Side-chain swaps in a nanobody designed against a bacterial thioesterase

The target is an alphaproteobacterial 4-hydroxybenzoyl-CoA thioesterase of the thioesterase superfamily.

Target sequence: MPRHLHPIRVYYEDTDAGGIVYHSCYLNFAERARTEMVRDLGISQQSLLQEGTAFAVRRAVVDFLRPARLDDLLTVETELCSVGGASLDLAQTIRRNDDGTELVRIEVRLGYITLSGRPTRLPAAMRDLFGTWISERQ

Starting nanobody, numbered sequentially along the chain: QVQLQESGGGLVQPGGSLRLSCAASGSGVGLLLMGWYRQPPGKQREWVATITSSGRTYYADSVKGRFAISRDNAKNTVYLQMNDLKPEDTAVYYCNAQKGPSESWGQGTQVTVSS

This is the structural model for those sequences.
């Protein structure tokens, strides 16, 4: 399972007055993709929240290479790069479907936290599950 | 605090089968991940299988196709069906479960595969 793919249609609400996607919207697209990846892995974020934990973005590095426009169909590609004791590193690429153009490149570090905001270790089973995902990518 | 109790271990011949069970008690509601680890004689504990609350399963390469993990969410119980057992499967098998930020471990059940 080398990459998770999530489709996005650019809607009017995503664009600015110049007719291109406002830069912060790419972070929203990326977040939706990560949410669907985690769902597909079988991890319920609602259950994590009910039990007092969540994943939170600790760091994001974004390269805006080319703009997306109204009604473009995009794919967010998500790759799990590494699993730490309390963190995940992901690479996300947003491409336009029509021509495969790379529009935005994102490096994300997620922290596993309690709802008070304190870092907490990933349980062994969760780390091993994520480790299986990385191994299958190779 | 969640307490885990394994059962179903024993002595079996190569090629045989065993079914392990692990029941969670205490605050069993909200278990996210349940699974099995094993510690072979003289070796470090190793991961065997995991099942999510939605029923998605994951296996170590060494057991794929031979072992099947399942869970009964109403009973907060996880199972490991072990088929085509080999001497290399000899280990103490530990149940593991996650609730929130915490994880719990059972005391272990011995599985011995020998002729």
């Amino acid at each position: 399972m080398p990459r998770h793919l999530h489709p996005i249609r650019v809607y009017y609400e995503d664009t600015d007055a110049g007719g291109i996607v406002y830069h912060s919207c790419y972070l929203n697209f990326a977040e939706r993709a990560r949410t669907e990846m985690v769902r597909d892995l079988g991890i319920s974020q609602q259950s994590l929240l009910q039990e007092g934990t969540a994943f939170a973005v600790r760091r994001a590095v974004v390269d805006f290479l080319r703009p997306a426009r109204l009604d473009d169909l995009l794919t967010v590609e998500t790759e799990l790069c590494s699993v730490g004791g309390a963190s995940l590193d992901l690479a996300q690429t947003i491409r336009r479907n029509d021509d495969g153009t790379e529009l935005v490149r994102i490096e994300v570090r997620l922290g596993y936290i309690t709802l008070s905001g304190r870092p907490t270790r990933l349980p062994a089973a969760m780390r091993d599950l994520f480790g299986t995902w990385i191994s299958e990518r190779q | 605090q969640v307490q885990l109790q394994e059962s179903g271990g024993g002595l079996v011949q190569p090629g045989g089968s065993l079914r392990l069970s692990c029941a969670a008690s205490g605050s069993g509601v909200g278990l996210l991940l349940m699974g099995w680890y094993r510690q072979p004689p003289g070796k470090q504990r190793e991961w065997v299988a995991t099942i999510t609350s939605s029923g998605r399963t994951y296996y170590a390469d060494s057991v794929k196709g031979r072992f099947a993990i399942s869970r009964d969410n109403a009973k907060n119980t996880v199972y490991l069906q072990m088929n085509d057992l080999k001497p290399e499967d000899t280990a103490v098998y530990y149940c593991n479960a996650q609730k929130g930020p915490s994880e719990s471990w059972g005391q272990g059940t011995q599985v011995t595969v020998s002729s």

All structures and binding outcomes here are predictions, with no experimental measurement behind them.

The first variant combines the binder swaps L33F, S54L, Y58H and Q98F. Initially, L33 in CDR1 rests on target A125 and M126. In CDR2, S54 grazes target G42, while Y58 hydrogen-bonds to the target's L41 backbone and contacts its L129. Q98 in CDR3 lies against target P123. The combination ranks higher and becomes the parent, the design on which further swaps are made. F33 adds target I43, L54 settles on G42 and S44, H58 keeps the hydrogen bond and also packs against L41, and F98 stays on P123. Fuller nonpolar coverage is a plausible cause, though no swap can be credited alone.

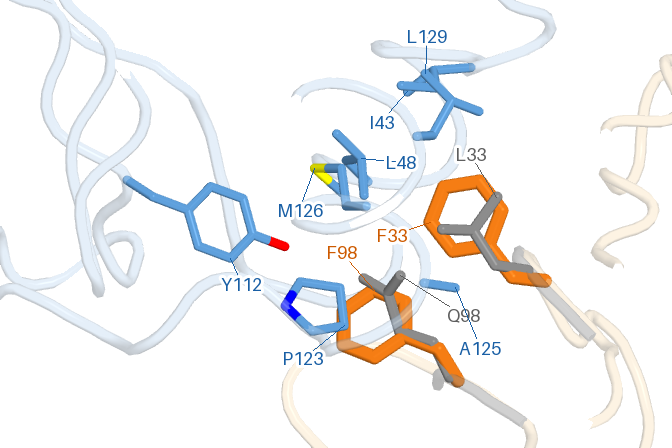
L33F and Q98F near target I43, P123, A125 and M126, with old side chains gray, new ones orange and target residues blue. Dashes in these pictures mark polar contacts in a single prediction; some don't hold up in repeat predictions, and the text doesn't count them.

K99N shortens a CDR3 lysine that lies along target E51 and forms a salt bridge with it. The variant is predicted to bind worse, so K99 stays. Asparagine hardly reaches the glutamate, and probably lacks both the length and the charge that suit this neighbor.

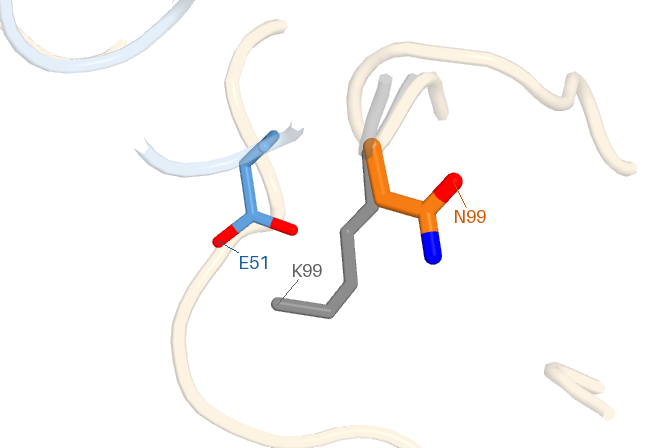
K99N beside target E51.

H58I replaces the CDR2 histidine that contacts target L41 and L129 and hydrogen-bonds to the L41 backbone. This swap is computed to be strongly unfavorable and is dropped. Isoleucine retains only L129. Both histidine and the original tyrosine offer a polar group to the target backbone, which suggests that hydrophobic contact alone is insufficient here.

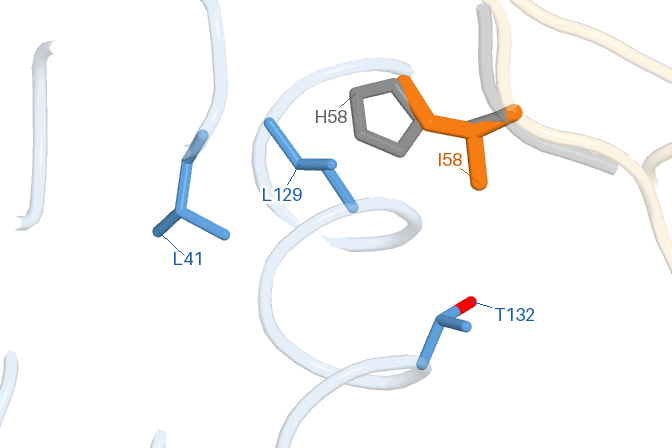
H58I with target L41, L129 and T132.

T50H alters a CDR2 threonine that only brushes target A125. The variant ranks far below the parent and is discarded. No reliable complex is predicted, so the cause is uncertain, but a polar ring may be difficult to bury at this spot.

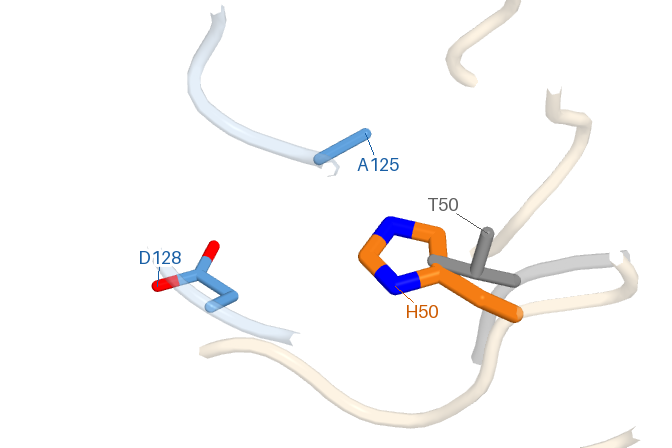
T50H near target A125 and D128.

The next variant pairs F33L with P101R. The parent's F33 touches target I43, A125 and M126, and its CDR3 residue P101 sits loosely near target E51, T53 and T120. The ranking is essentially unchanged, and the parent is retained. L33 gives up I43, while R101 gains target T53. Elsewhere, the binder's G100 backbone bonds to target Y112, but K99 loses its salt bridge. These gains and losses may roughly cancel.

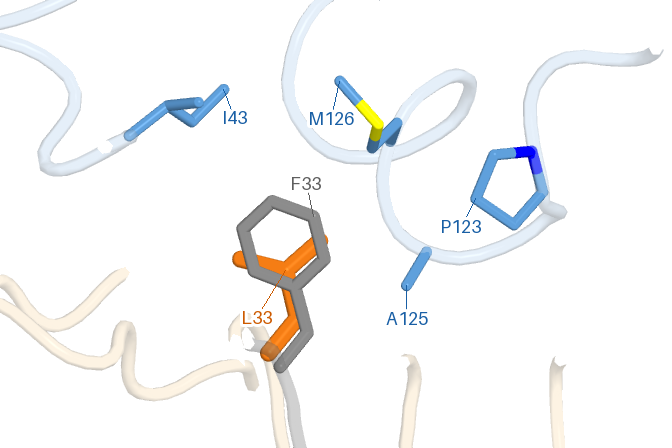
F33L among target I43, P123, A125 and M126.

F33L is then combined with E103L. Besides shrinking the ring against target I43, A125 and M126, this removes a CDR3 glutamate that lies on target P123 and A124 and hydrogen-bonds to the A124 backbone. Predicted binding is much worse, and neither swap is kept. The complex cannot be modelled with confidence. Since F33L was tolerated alongside P101R, suspicion falls on E103L, whose side chain cannot accept a hydrogen bond, although it is not tested alone.

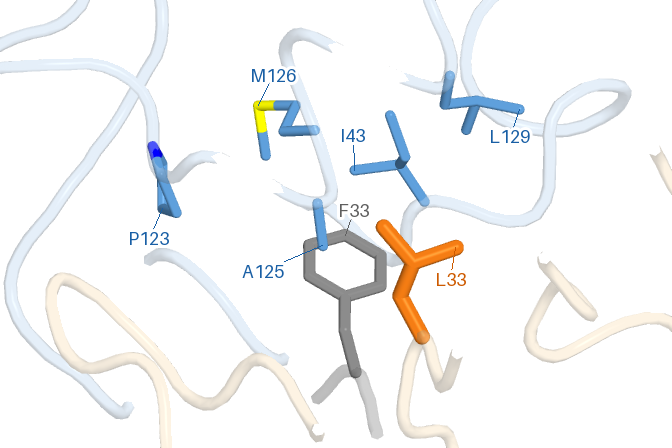
F33L with target I43, A125, M126 and L129.

Another variant carries L54F, R56H, F98N and G100V. In CDR2, L54 covers target G42 and S44, while R56 bonds to the target's D40 backbone and touches its L41. In CDR3, F98 rests on target P123 and G100 skims target E51. The set is computed to be highly unfavorable and is rejected. Without a dependable pose, added bulk at 54 or 100 cannot be separated from lost contacts at 56 or 98.

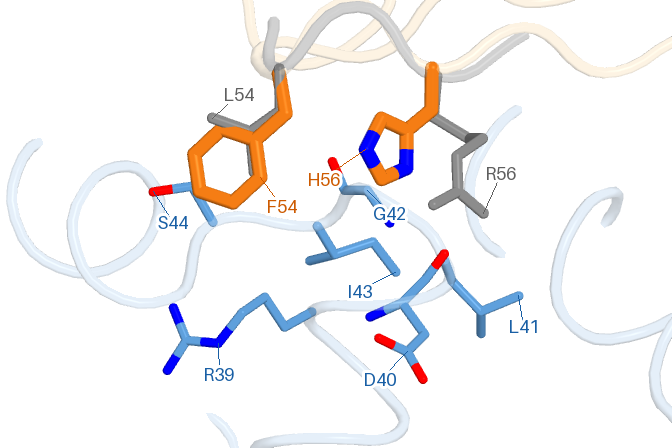
L54F and R56H along target R39 to S44.

R56Y, made alone, exchanges the arginine that contacts target L41 and the D40 backbone for an aromatic residue. The variant ranks about level with the parent, which keeps R56. Tyrosine loses the hydrogen bond but spreads over target D40, L41 and G42. Broader packing apparently compensates, so a positive charge seems dispensable here.

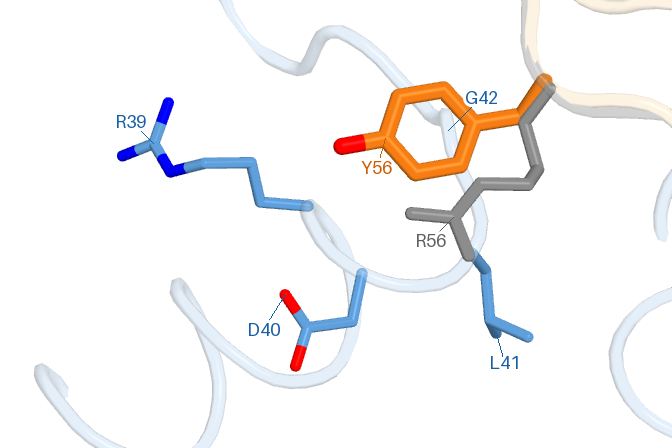
R56Y beside target D40, L41 and G42.

L54Y puts a phenol ring in place of the leucine lying on target G42 and S44. It is predicted to bind far worse, and leucine stays. No convincing pose emerges. Taken with the earlier variant containing L54F, this suggests that a large, rigid ring fits poorly against this target loop.

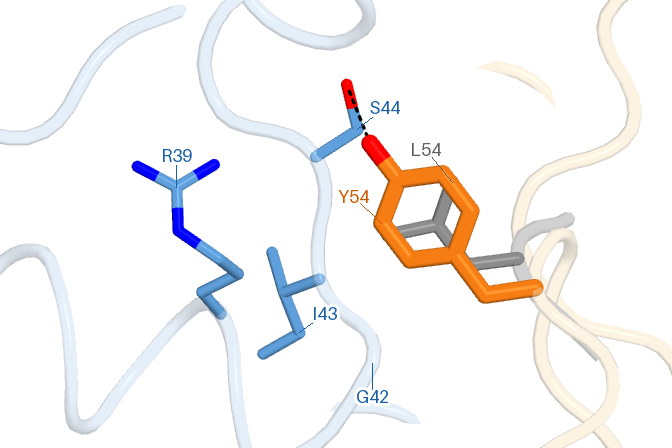
L54Y near target G42, I43 and S44.

M34T and P101D are introduced together. M34 in CDR1 has no consistent target contact, and P101 is only loosely associated with target E51, T53 and T120. The pair is computed to be favorable, and both swaps enter the parent. T34 still makes no stable contact, whereas D101 packs against target T53 and T120 and hydrogen-bonds to the latter. Binder L54 also gains a backbone-to-backbone bond with target G42, although binder L32 leaves target S47 and L48. The aspartate offers the more direct explanation, but an indirect effect of T34 remains possible.

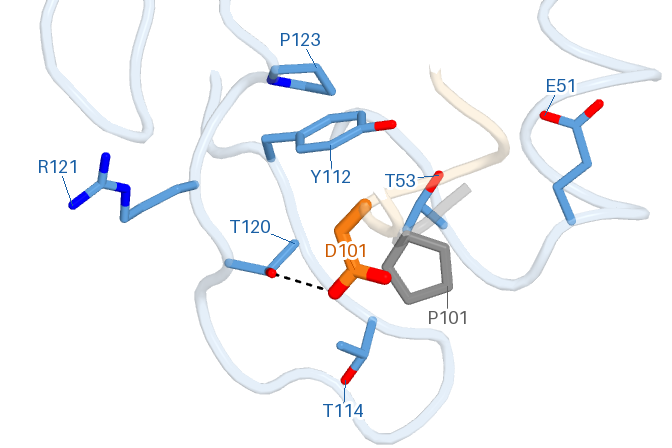
P101D near target E51, T53 and T120.

S53Q lengthens a CDR2 serine that scarcely meets target G42 and S44. The variant ranks higher and is carried forward. Glutamine lies against S44 and hydrogen-bonds to its backbone, while the neighboring binder L54 picks up target R39. The longer side chain probably brings a polar group within reach of a partner that serine misses.

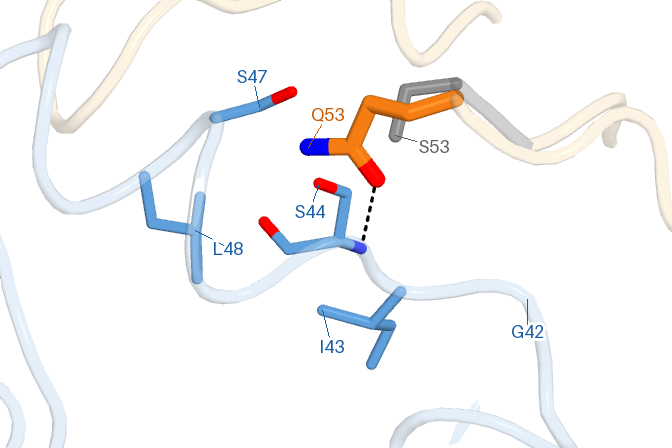
S53Q beside target G42, S44 and S47.

F33R introduces a charge where the parent's phenylalanine now contacts target A125, M126 and L129. The result ranks much lower and is set aside. No trustworthy pose is obtained, but these neighbors are all nonpolar. They accommodate leucine or phenylalanine and would presumably offer little compensation for stripping water from an arginine.

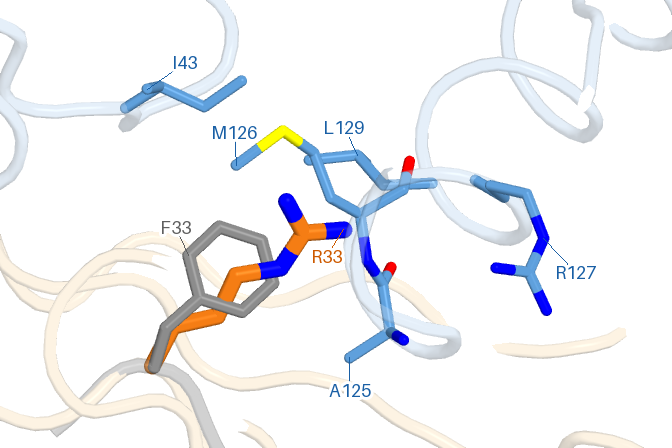
F33R laid onto the parent's pose, near target A125, M126 and L129.

T52V changes a CDR2 threonine that sits on target G42 and hydrogen-bonds to its backbone. Predicted binding is worse, so T52 remains. Valine preserves the packing but loses the bond. Because the two residues are nearly the same shape, the missing hydroxyl is the likeliest cause.

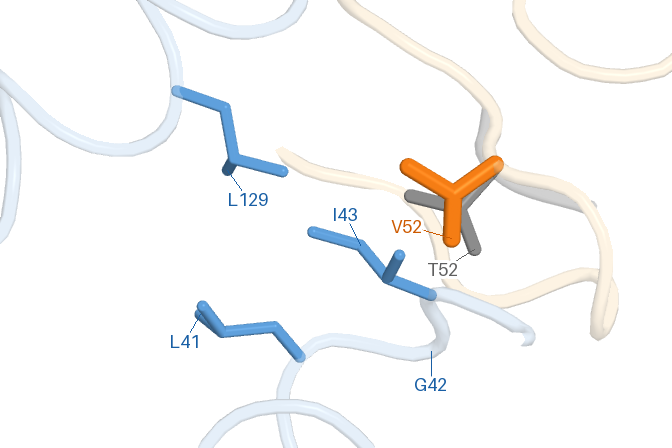
T52V with target L41, G42 and I43.

N96R and F98M are both CDR3 swaps. N96 lies just at the edge of target A125, while F98 now spans target P123, A125 and M126. Together they are computed to be unfavorable and are not adopted. R96 contacts A124 and A125 and forms a salt bridge with target D128, but the binder's framework residues Y37 and W47 lose their packing on that aspartate. M98 also gives up A125. The new salt bridge may thus come at the expense of existing contacts, though either swap could be responsible.

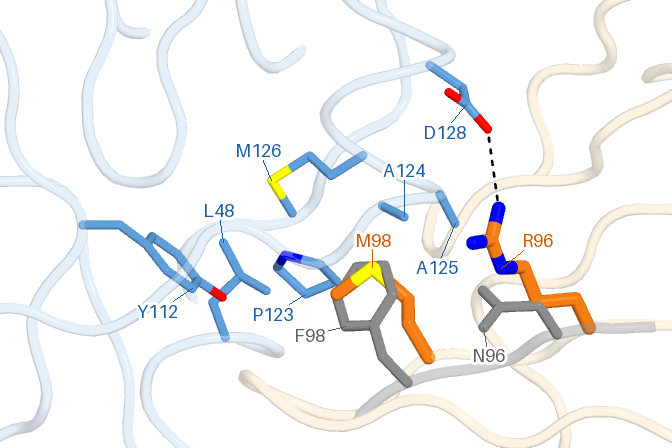
N96R and F98M near target P123, A125, M126 and D128.

T50F places an aromatic ring at a CDR2 position that has no persistent target contact in the current parent. The variant is predicted to bind better and becomes the new parent. F50 packs against A125, D128 and L129 on a target helix, although binder K64 loses its salt bridge to target E136. The ring appears to fill space that threonine leaves empty. Its contrast with histidine, tried in an earlier parent, suggests that the added bulk needs to be nonpolar.

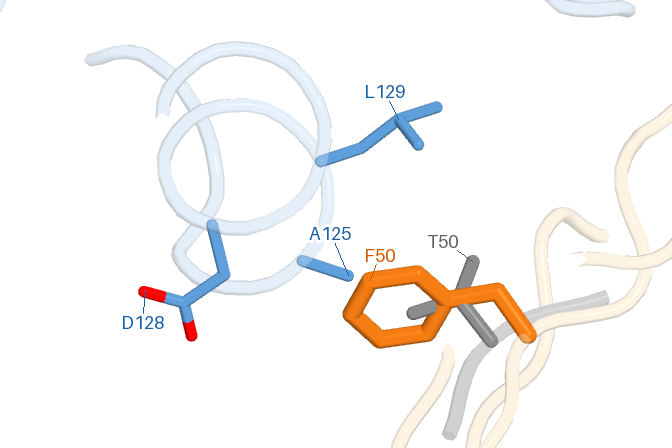
T50F against target A125, D128 and L129.

A further variant combines L31S, F50Y, R56I and G100R. L31 in CDR1 makes no regular target contact, F50 covers target A125, D128 and L129, and R56 engages target D40, L41 and G42. The G100 backbone hydrogen-bonds to target E51 and Y112. The combination ranks far lower and is abandoned. It yields no reliable pose, so a buried hydroxyl at 50, a lost bond at 56 and crowding at 100 are only possibilities.

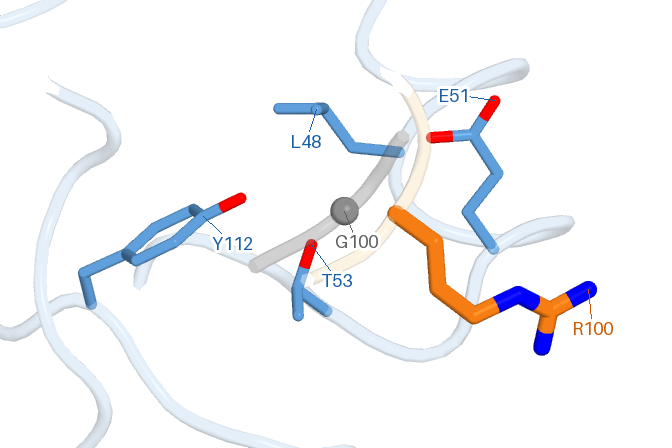
G100R near target L48, E51, T53 and Y112.

H58R and F98W enlarge two contact residues. H58 bonds to the target's L41 backbone and touches its L41 and L129, while F98 lies across target P123, A125 and M126. The pair is predicted to bind worse, leaving the parent unchanged. R58 keeps only L129, and W98 trades A125 for target L48. The loss of the L41 bond echoes H58I and may explain the decline, but the tryptophan could contribute too.

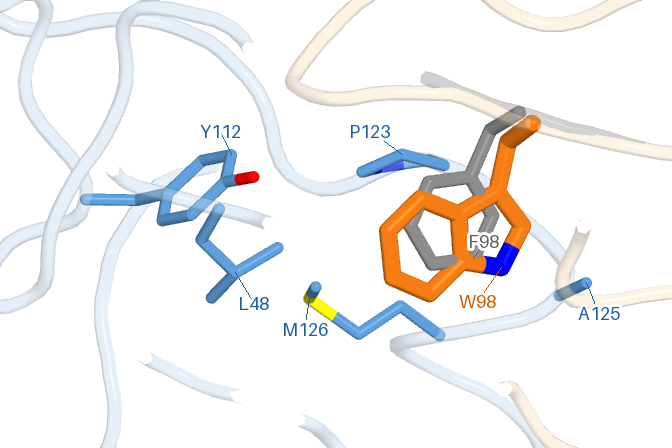
F98W among target L48, P123, A125 and M126.

F50T, Q53S, L54E and F98A are made together. In the parent, F50 and F98 cover parts of the target stretch from P123 to L129, Q53 bonds to the target's S44 backbone, and L54 contacts target R39 and G42 to S44. The set is computed to be very unfavorable and is not kept. T50 retains only A125, A98 only P123, and E54 only G42 and S44, while S53 loses the hydrogen bond. Reversing two individually favorable swaps, T50F and S53Q, probably accounts for part of the drop.

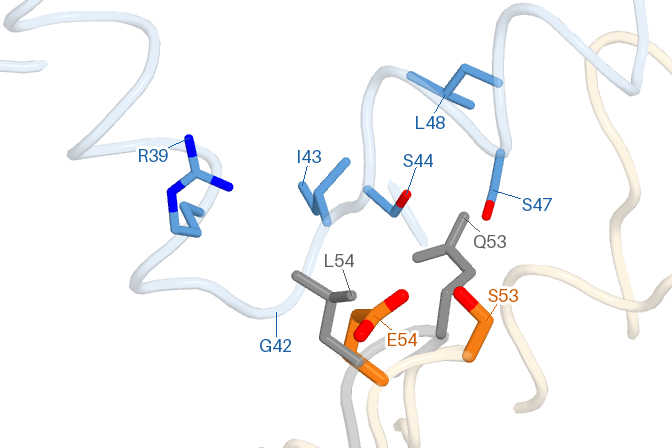
L54E and Q53S near target R39, G42, S44 and S47.

The best design overall is therefore the parent established by T50F. It carries L33F, M34T, T50F, S53Q, S54L, Y58H, Q98F and P101D, ranks far above the starting nanobody, and has a confidently predicted interface.

Final sequence: QVQLQESGGGLVQPGGSLRLSCAASGSGVGLLFTGWYRQPPGKQREWVAFITQLGRTHYADSVKGRFAISRDNAKNTVYLQMNDLKPEDTAVYYCNAFKGDSESWGQGTQVTVSS

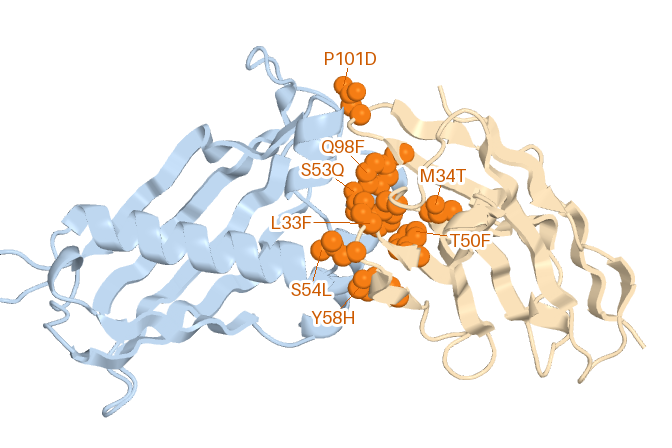
The final complex, with the target pale blue, the binder pale orange and side chains that differ from the start shown as orange spheres.

For this target, the predictions favor nonpolar coverage of the stretch from P123 to L129, supplied by binder phenylalanines at 33, 50 and 98. The evidence is clearest at 50, while leucine can be tolerated at 33. Binder Y37 and W47 flank target D128 and E103 bonds to the target's A124 backbone, though none of these three is tested alone.

Along target D40 to S44, the predictions favor side chains that hydrogen-bond to the backbone: binder T52 to G42, Q53 to S44 and H58 to L41. Leucine suits position 54, and position 56 accepts arginine or tyrosine. In CDR3, they favor a long lysine at 99 beside target E51 and, less certainly, glycine at 100 and an aspartate at 101 that bonds to target T120.

They argue against arginine at 33, histidine at 50, a large ring at 54, a short neutral residue at 99, and removal of the hydrogen-bonding groups at 52 and 58. New contacts, even a salt bridge, are not enough in themselves when the same variant gives up established packing.